An arginine on a helix of the target, methylated-DNA--[protein]-cysteine S-methyltransferase, lay at the center of the site approached by a 125-residue nanobody. This enzyme repairs alkylated DNA. All structures and effects on binding described here were computed, not measured.

Target sequence: MTNFSEHALEVTKRIPKGKVATYADIAKAAGSPKAARAVGSALRKNKNLIIIPCHRVVRSDGFVGCYSGKGDKTGLLVAEGVAVVNGRVELARYKCRLEQIID

Starting nanobody: EVQLVESGGGLVEAGGSLRLSCVASGLDFSDYVMAWFRQVPGQEREFVSHIFPSSGVTYYADSVKGRFTISRDNAKNAMYLQMNELKPDDTAVYYCAADRKGALYLYRPSAYAFWGQGTQVTVSS

Computed backbone of the complex, before any changes:
Amino acid sequence: MTNFSEHALEVTKRIPKGKVATYADIAKAAGSPKAARAVGSALRKNKNLIIIPCHRVVRSDGFVGCYSGKGDKTGLLVAEGVAVVNGRVELARYKCRLEQIID
Amino acid sequence: EVQLVESGGGLVEAGGSLRLSCVASGLDFSDYVMAWFRQVPGQEREFVSHIFPSSGVTYYADSVKGRFTISRDNAKNAMYLQMNELKPDDTAVYYCAADRKGALYLYRPSAYAFWGQGTQVTVSS
């Protein structure tokens, strides 16, 4: 497990229930903005799915990509209140706030 | 009341070392991403390093990678920054920070809810 891979998994743990982030967002947050494919690899190799919400990470076009989930990625998102239409999430509505300053 | 208190700053010659400490109270320290930032007057706060709570995964700004080492001791509610091979460009006020839950871009000051008062580090040539 590389340091980038560990960092990407830690960032992924921070995505709130009911929200998503893209592979590119995670790569940027983990310090290697061009490494979106490496994020995907780290998530696919991760055996601790209960601890790390890999289902909350989607493509930049909103495509959920159920191949890597080996199961019910769409169902997990729907159960969390994220609408999935034709395999895609509306990022404008469901993308988490990557840097949020509210008050 | 959350308090973060930095210490260990001072004047040091270039090439020297310093170790900064940050002691936290009023929060469940083991649940927070902890970070160091630094600031030169008239400039935005600059990310130095952060460390994740349970895993201890670290991340460093490129300007300090290989010279600085962040660590934490959850039993003492403390975070540390070992600074080696100090350069005049490292001169700044160094701040300890604890994250704002839900923020992903932990290299940005806006990702942090609690801040210390800062400790001055001055590196002479």
């Amino acid at each position: 497990m590389t340091n980038f891979s560990e960092h990407a998994l830690e960032v992924t743990k921070r995505i709130p229930k009911g929200k998503v982030a893209t592979y590119a967002d995670i790569a940027k947050a983990a310090g290697s903005p061009k490494a979106a494919r490496a994020v995907g690899s780290a998530l696919r190799k991760n055996k601790n799915l209960i601890i790390i919400p890999c289902h909350r990470v989607v493509r930049s076009d909103g495509f959920v990509g159920c191949y890597s989930g080996k199961g019910d990625k769409t169902g997990l998102l729907v159960a969390e209140g994220v609408a999935v239409v034709n395999g895609r999430v509306e990022l404008a509505r469901y993308k988490c706030r990557l840097e949020q300053i509210i008050d | 009341e959350v308090q973060l208190v930095e210490s260990g700053g001072g004047l040091v010659e270039a090439g020297g070392s310093l170790r900064l400490s940050c002691v936290a109270s009023g929060l469940d320290f083991s649940d927070y991403v902890m970070a160091w930032f630094r600031q030169v007057p008239g400039q935005e706060r600059e990310f130095v390093s952060h460390i994740f709570p349970s895993s201890g995964v670290t991340y460093y700004a490129d300007s300090v990678k290989g010279r600085f080492t962040i660590s934490r001791d959850n039993a003492k509610n403390a975070m540390y920054l070992q600074m080696n091979e100090l350069k005049p460009d490292d001169t700044a006020v160094y701040y300890c920070a604890a994250d704002r839950k839900g923020a992903l871009y932990l290299y940005r000051p806006s990702a942090y809810a609690f801040w210390g008062q800062g400790t001055q580090v001055t590196v002479s040539s």

Residues were numbered sequentially along each chain, without an antibody scheme, and every swap was in the binder. Initially, binder CDR3 met target Arg14 through a salt bridge, backbone hydrogen bonds and packing, and extended to target Leu98 and Glu99. CDR2 lay against target Glu6, His7 and Glu10. Each trial was built on and compared with the best design so far, called the working design.

Trial 1 introduced Lys101Trp+Tyr105Thr in CDR3. Lys101 had grazed target Arg14, while Tyr105 had packed against target Lys28, Ala29 and Leu98 and formed a backbone hydrogen bond with the last. Predicted affinity decreased sharply. No reliable binding pose emerged, possibly because threonine was too short to cover the ring's patch.

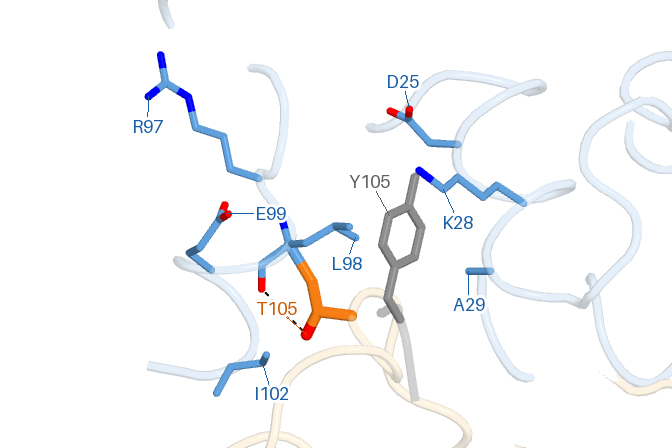
Tyr105Thr near target Lys28, Ala29 and Leu98, with the old side chain gray, the new one orange and target residues blue. Throughout, dashed lines are the polar contacts of just the one model drawn; the description keeps to bonds found in a majority of the models.

Trial 2 combined Phe52Ser+Leu104Tyr+Leu106Tyr+Ser110Arg. In CDR2, Phe52 had rested on target His7 and Glu10. In CDR3, Leu104 had nestled among target Val11, Arg14, Cys96 and Leu98, Leu106 had leaned on target Arg14, and Ser110 had hydrogen-bonded to target Glu99. The set was predicted to destabilize the complex severely. Its placement was uncertain, and the tyrosines may have crowded spaces suited to leucine.

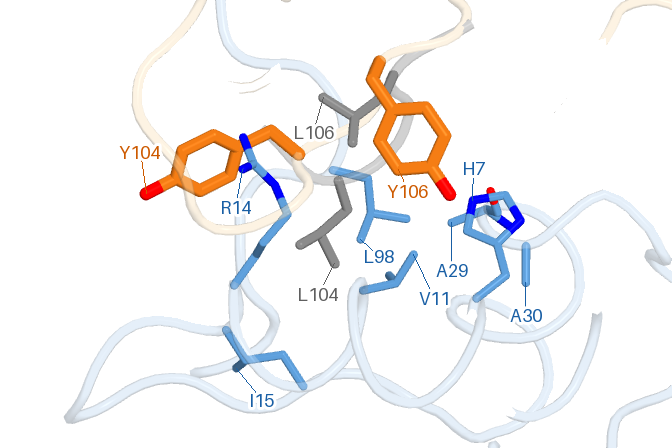
Leu104Tyr and Leu106Tyr, overlaid on the earlier pose near target Val11, Arg14 and Leu98.

Phe52Trp+Tyr105Arg, in trial 3, replaced the rings lying on target His7 and Ala29, respectively. A large decrease in predicted affinity followed. The model found no dependable arrangement; arginine may have been a poor partner for a largely nonpolar patch bordered by positive target Lys28.

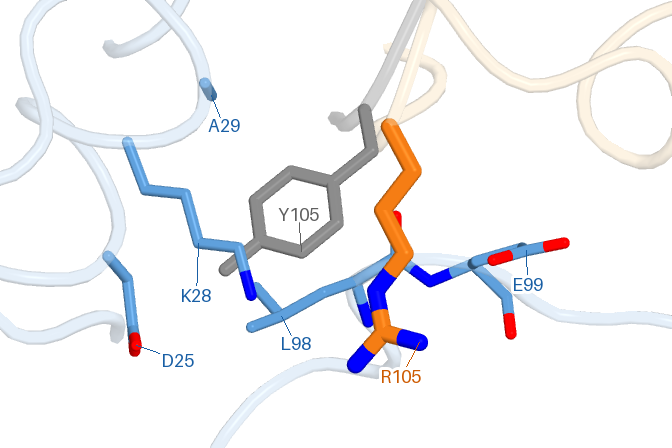
Tyr105Arg, overlaid on the earlier pose near target Lys28, Ala29 and Leu98.

Trial 4 tested Phe52Asp+Tyr59His+Tyr105Arg+Leu106Lys. Tyr59, in CDR2, had touched target His7 and Gly31, and the others had packed around target Glu10, Ala29 and Arg14, respectively. These swaps were expected to reduce affinity greatly. The pose was unresolved, perhaps because aspartate would face target Glu10 and lysine target Arg14, each meeting its own charge.

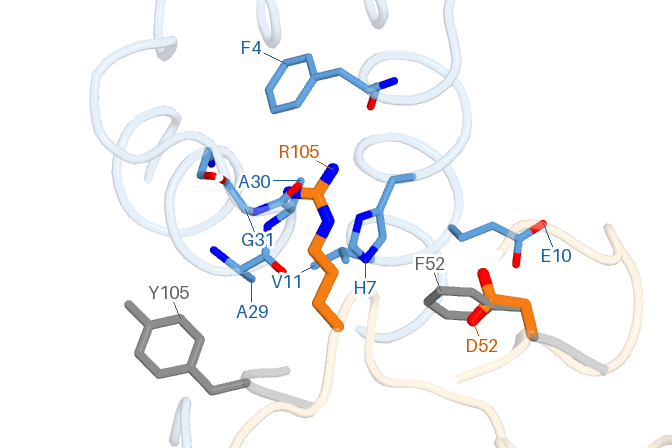
Tyr105Arg and Phe52Asp, overlaid on the earlier pose near target His7, Glu10 and Ala29.

In trial 5, His50Ser+Ser55Asn+Tyr105Met+Leu106Gly altered two CDR2 residues, one packed on target His7 and one hydrogen-bonded to target Glu10, along with CDR3 contacts to target Ala29 and Arg14. Predicted affinity decreased steeply. No credible complex formed, plausibly because serine and glycine offered little packing surface.

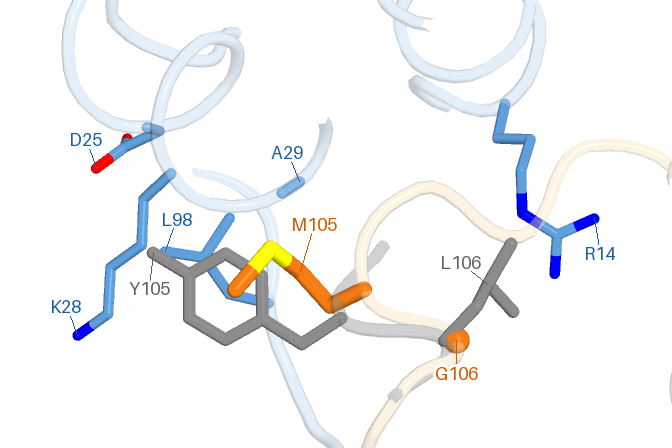
Tyr105Met and Leu106Gly, overlaid on the earlier pose near target Arg14, Ala29 and Leu98.

Trial 6, Phe52Val+Tyr105Arg, again changed the rings on target His7 and Ala29. The pair was predicted to be strongly destabilizing. The binder could not be placed reliably. Since large, acidic and small residues at position 52 had now given the same result beside Arg105, that arginine was a likely common cause, though it was never tested alone.

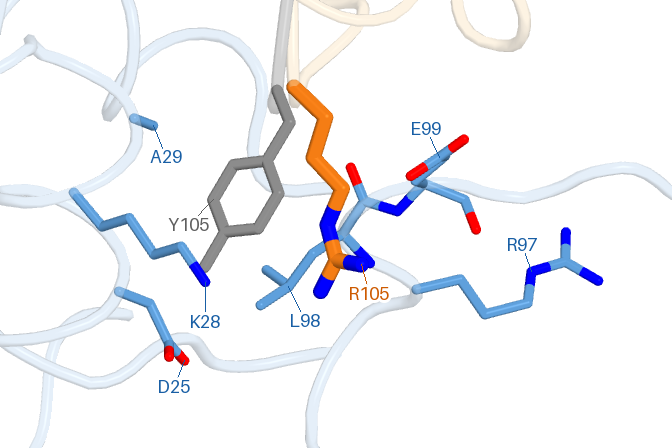
Tyr105Arg, overlaid on the earlier pose near target Asp25, Lys28 and Leu98.

Trial 7 made Val33Met+Asp99Ile+Lys101Trp+Ser110Tyr. Val33, in CDR1, and Lys101 had only brushed target Arg14, whereas Asp99 had formed a salt bridge with it; Ser110 had bonded to target Glu99. Affinity was expected to fall markedly. No trustworthy pose remained, and isoleucine's inability to balance the arginine's charge offered one explanation.

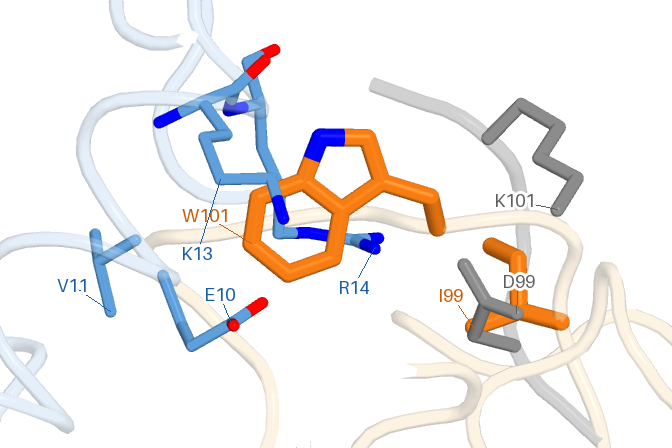
Lys101Trp and Asp99Ile, overlaid on the earlier pose near target Glu10 and Arg14.

Ser55Asn+Tyr105Met, in trial 8, repeated half of trial 5, replacing the hydroxyl bonded to target Glu10 and the ring on target Lys28, Ala29 and Leu98. Predicted affinity again decreased greatly, with no settled pose. These two swaps therefore sufficed for the loss, perhaps because flexible methionine lacked the ring's flat face or asparagine fitted the hydrogen bond poorly.

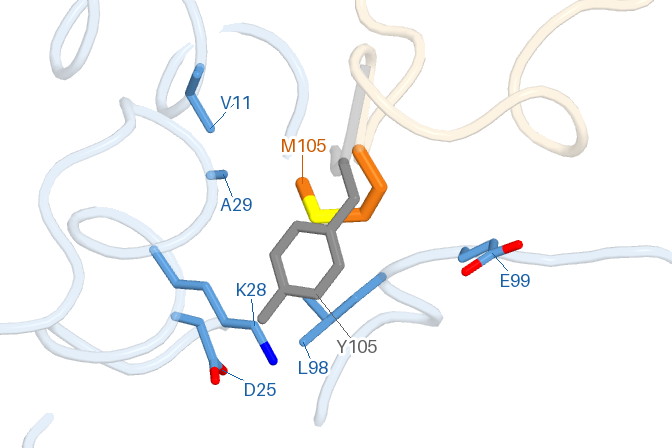
Tyr105Met, overlaid on the earlier pose near target Lys28, Ala29 and Leu98.

Trial 9 applied Lys101Leu+Arg108Leu. Lys101 had skimmed target Arg14, and Arg108, in CDR3, had formed a salt bridge with target Glu99 while lying near the like charge of target Lys28. The swaps were predicted to destabilize the complex substantially. Docking became uncertain, suggesting that the bridge may have outweighed the nearby repulsion.

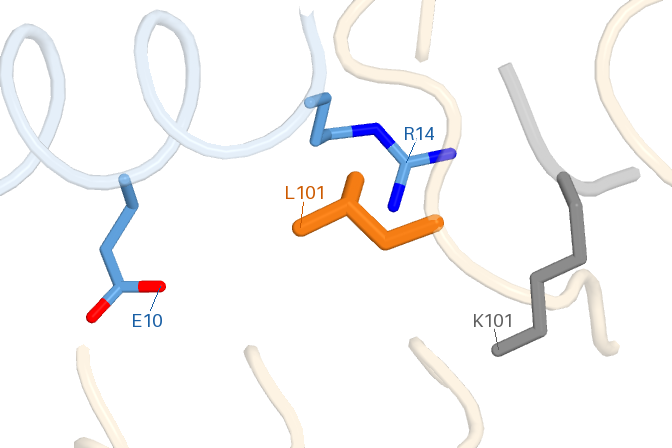
Lys101Leu, overlaid on the earlier pose near target Glu10 and Arg14.

Leu104Arg+Leu106Phe, in trial 10, changed both leucines packed against target Arg14. A major reduction in affinity was expected. The model gave no convincing pose; a positive charge at position 104 probably suited neither target Arg14 nor its nonpolar neighbors Val11 and Leu98.

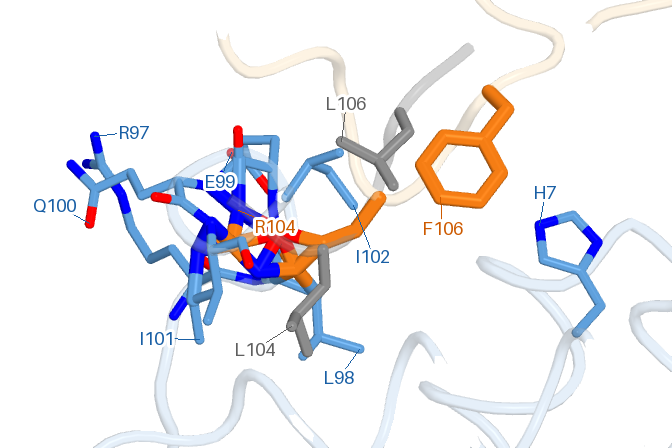
Leu104Arg and Leu106Phe with target His7, Arg97, Leu98 and Glu99.

Trial 11 comprised Tyr59Arg+Tyr107Leu+Arg108Tyr+Ser110Lys. Tyr59 had packed on target His7 and Gly31, Tyr107 in CDR3 had grazed target Lys28 and Ala29, and Arg108 and Ser110 had both bonded to target Glu99. Predicted affinity decreased drastically. The binding mode was undefined, and the lysine apparently could not make up for the contacts removed.

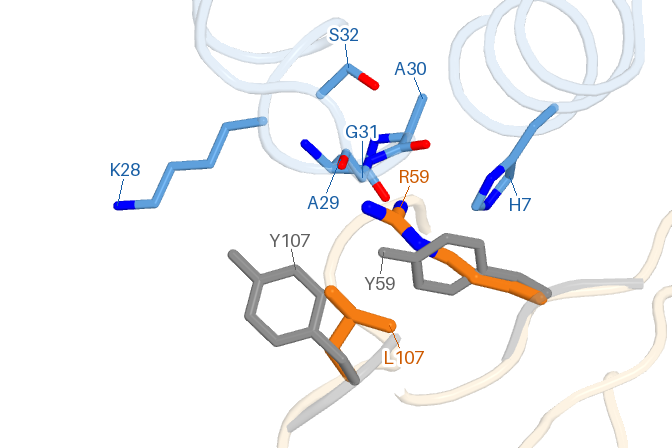
Tyr59Arg and Tyr107Leu, overlaid on the earlier pose near target His7, Lys28 and Gly31.

Trial 12 introduced Tyr105Phe+Ala113Leu in CDR3. Tyr105 had covered target Lys28, Ala29 and Leu98, while Ala113 had no lasting target contact. Predicted affinity increased, and this variant became the working design. Phe105 kept the same packing and the backbone hydrogen bond to target Leu98, Leu113 stayed clear of the target, and binder Ser110 lost its packing on target Ile101. The contacts did not explain the gain, although a ring without a hydroxyl may have suited this largely nonpolar patch.

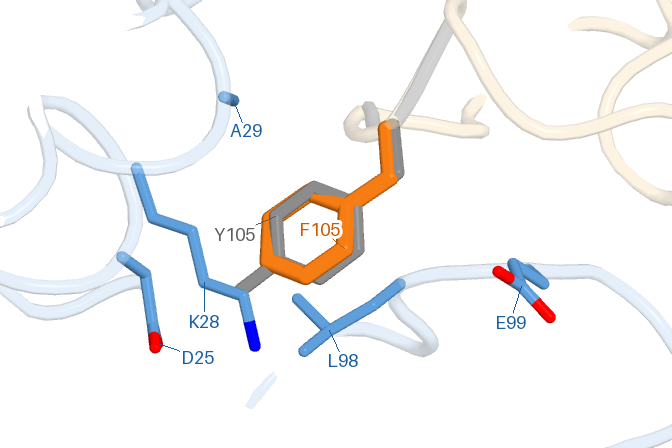
Tyr105Phe with target Lys28, Ala29 and Leu98.

In trial 13, Tyr32Arg+Ala103Gln+Ser110Tyr+Tyr112Met changed two residues without steady target contacts, Tyr32 in CDR1 and Tyr112 in CDR3. Ala103 had hydrogen-bonded through its backbone to target Arg14, and Ser110 had bonded to target Glu99. The combination was predicted to stabilize the complex and was carried forward as the working design. Gln103 retained the backbone bond, Arg32 and Met112 made no steady contact, and Tyr110 packed on target Glu99 and Gln100. That broader surface may have helped, but no swap was isolated, and Ser110Tyr had not rescued trial 7.

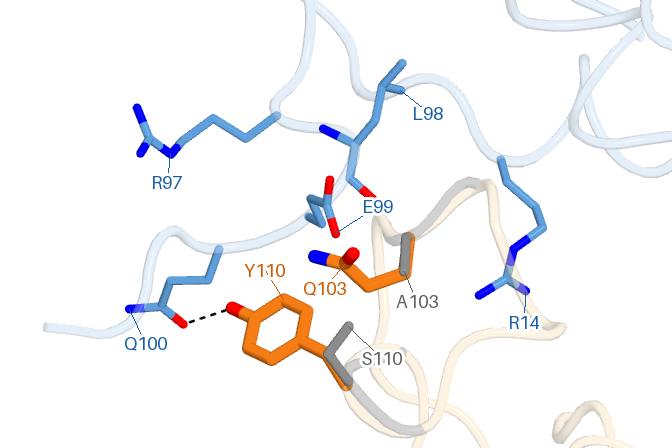
Ala103Gln and Ser110Tyr with target Arg14, Glu99 and Gln100.

Trial 14 examined Ser55Gly+Gln103Ser+Leu104Phe+Arg108Lys. Ser55, Gln103 and Arg108 had bonded to target Glu10, Arg14 and Glu99, respectively, and Leu104 now sat among target Val11, Arg14, Ile15, Cys96 and Leu98. The set was expected to reduce affinity. Ser103 preserved the backbone bond, Phe104 exchanged target Cys96 for Ile26 and Ala29, and binder Tyr107 gained a hydrogen bond to the backbone of target Lys28. Gly55 and Lys108, however, lost steady contact with the two glutamates, which probably outweighed these additions.

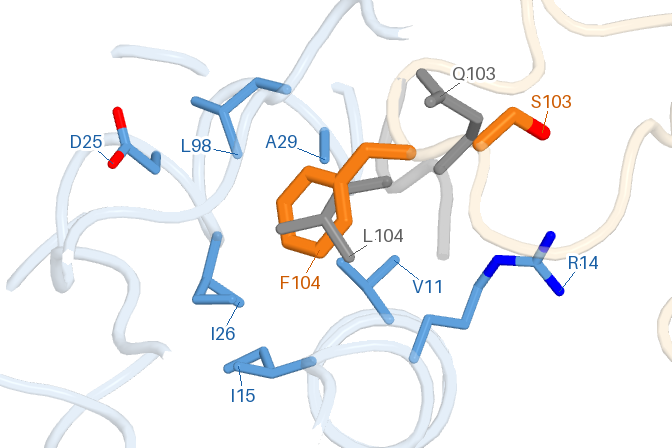
Leu104Phe and Gln103Ser with target Val11, Arg14, Ile26 and Ala29.

Thr58Ser+Arg108Pro, in trial 15, replaced a CDR2 residue that brushed target Asn3 and the arginine paired with target Glu99. Predicted affinity decreased heavily. Neither new residue held a contact, and the pose shifted. Binder Arg100 lost its backbone bond to target Arg14, Phe105 left target Ala29, and Tyr110 left target Gln100. Besides removing the salt bridge, proline may have distorted CDR3.

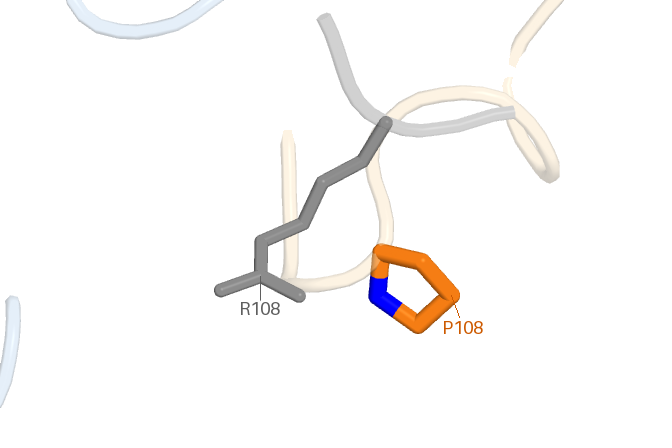
Arg108Pro, with the old binder laid onto the new pose and no target residue near enough to draw.

Trial 16 paired Leu106Asp+Tyr110Gln, at residues that had packed on target Arg14 and on target Glu99 and Gln100, respectively. Severe destabilization of the complex was predicted. No reliable pose was obtained. Although aspartate could in principle pair with arginine, leucine's fit against it, or the ring at position 110, may have mattered more.

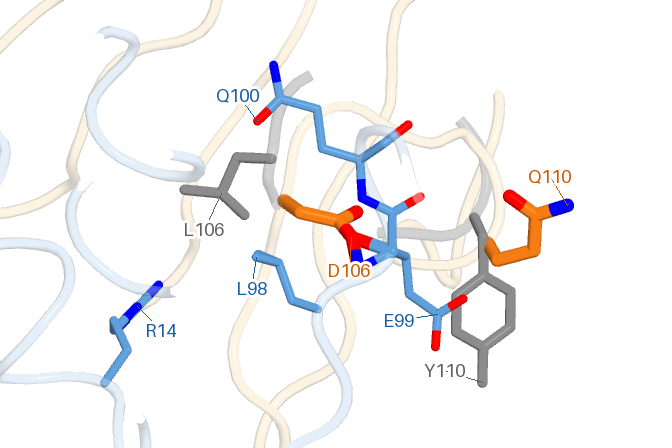
Leu106Asp and Tyr110Gln with target Arg14, Glu99 and Gln100.

Trial 17 tested Ser55Asp+Gln103Ala+Leu104Phe+Tyr110Ser. Ser55 had bonded to target Glu10, Gln103 and Leu104 had engaged target Arg14, and Tyr110 had covered target Glu99 and Gln100. The swaps were expected to reduce affinity considerably. Ala103 kept its backbone bond, Ser110 bonded to target Glu99, and binder Tyr59 gained a backbone partner in target Gly31. However, Asp55 placed a negative charge beside target Glu10, and Phe104 left target Arg14, Ile15, Cys96 and Leu98 for Asp25, Ile26 and Ala29, keeping only Val11. Repulsion and a displaced ring were both plausible causes.

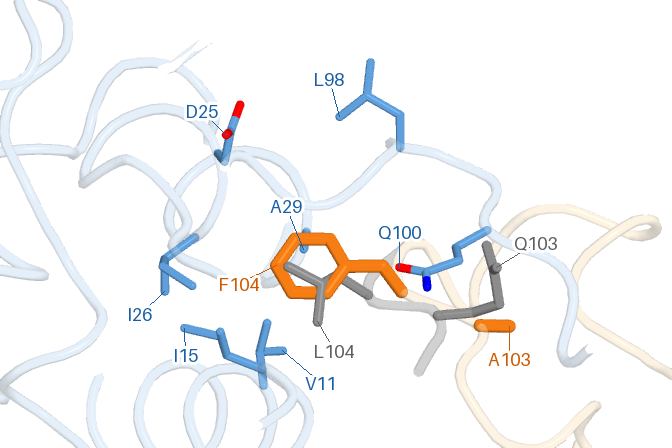
Leu104Phe and Gln103Ala with target Val11, Asp25, Ile26 and Ala29.

Gly102Val+Phe105Trp, in trial 18, enlarged a CDR3 glycine that skimmed target Arg14, Pro16 and Arg97 and the ring on target Lys28, Ala29 and Leu98. Predicted affinity decreased sharply. Trp105 kept those partners, while Val102 grazed only target Arg14. The backbone bond from binder Arg100 to that arginine gave way to one from Lys101, and binder Val57 and Leu104 lost target His7 and Ile15, respectively. The added bulk may have unseated the loop.

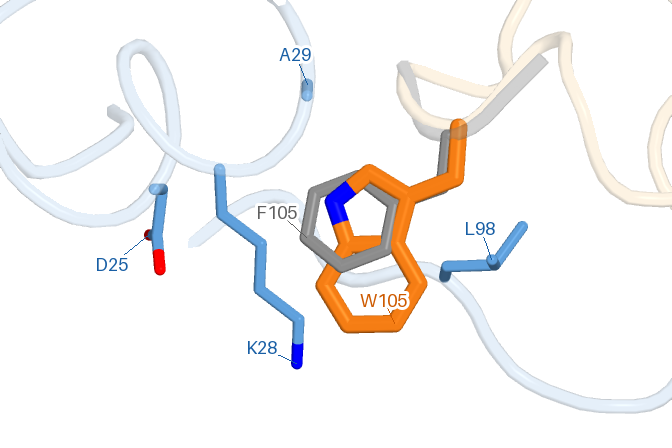
Phe105Trp with target Lys28, Ala29 and Leu98.

Trial 19 combined Gly102Asn+Gln103Ala+Phe105Tyr+Tyr110Ser, changing the glycine near target Arg14 and restoring the starting residues at contacts with target Arg14, Ala29 and Glu99. The combination was predicted to destabilize the complex. Asn102 grazed target Arg14, and Ala103 and Tyr105 kept their predecessors' contacts, but Ser110 merely brushed target Ile101. Binder Leu104 again lost target Ile15, hinting that a side chain at position 102 disturbed the loop; the reversions may also have contributed.

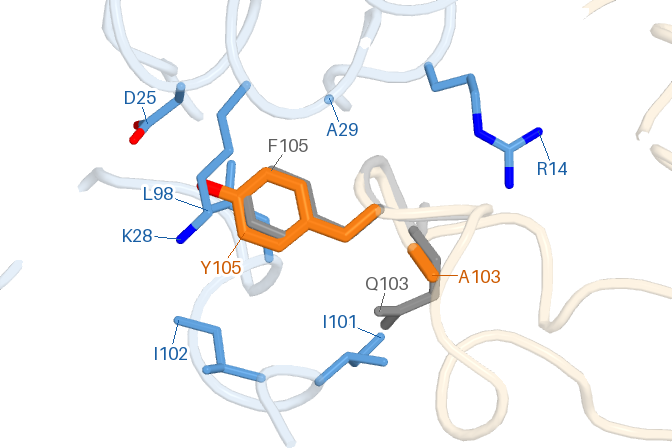
Phe105Tyr and Gln103Ala with target Arg14, Lys28, Ala29 and Leu98.

The best design overall came from trial 13 and carried Tyr32Arg+Ala103Gln+Tyr105Phe+Ser110Tyr+Tyr112Met+Ala113Leu. Its predicted affinity was far above that of the starting nanobody, and its interface was modelled with moderate confidence.

Final nanobody: EVQLVESGGGLVEAGGSLRLSCVASGLDFSDRVMAWFRQVPGQEREFVSHIFPSSGVTYYADSVKGRFTISRDNAKNAMYLQMNELKPDDTAVYYCAADRKGQLFLYRPYAMLFWGQGTQVTVSS

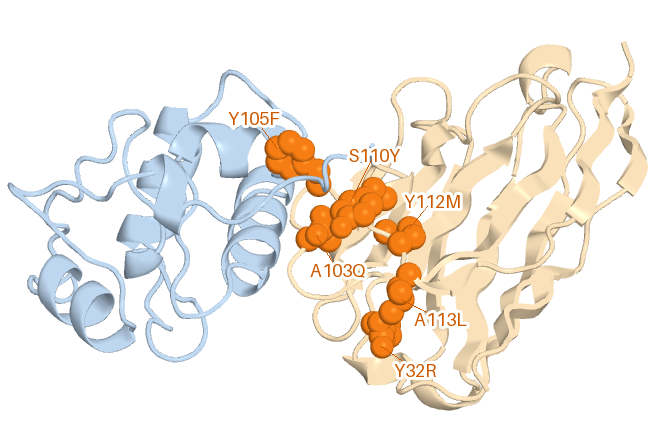
The final complex, with the target pale blue, the binder pale orange and side chains that differ from the start as orange spheres.

Because swaps were always grouped, preferences at single positions remained inferences. The predictions favored a CDR3 that surrounded target Arg14 with the negative charge of Asp99, backbone hydrogen bonds from positions 100 and 103, and the nonpolar side chain of Leu106, with glycine kept at 102. They favored leucine at 104 among target Val11, Ile15, Cys96 and Leu98, and a six-membered aromatic ring at 105, phenylalanine in the best design, over target Lys28, Ala29 and Leu98. Target Glu99 was best met by a salt bridge from Arg108 and packing from Tyr110. In CDR2, the favored arrangement kept His50, Phe52, Val57 and Tyr59 packed around target His7, with the hydroxyl of Ser55 bonded to target Glu10. The predictions argued against acids facing target Glu10, charges in place of the packing residues at binder positions 104 to 106, added bulk at 102 or 104, and loss of either salt bridge.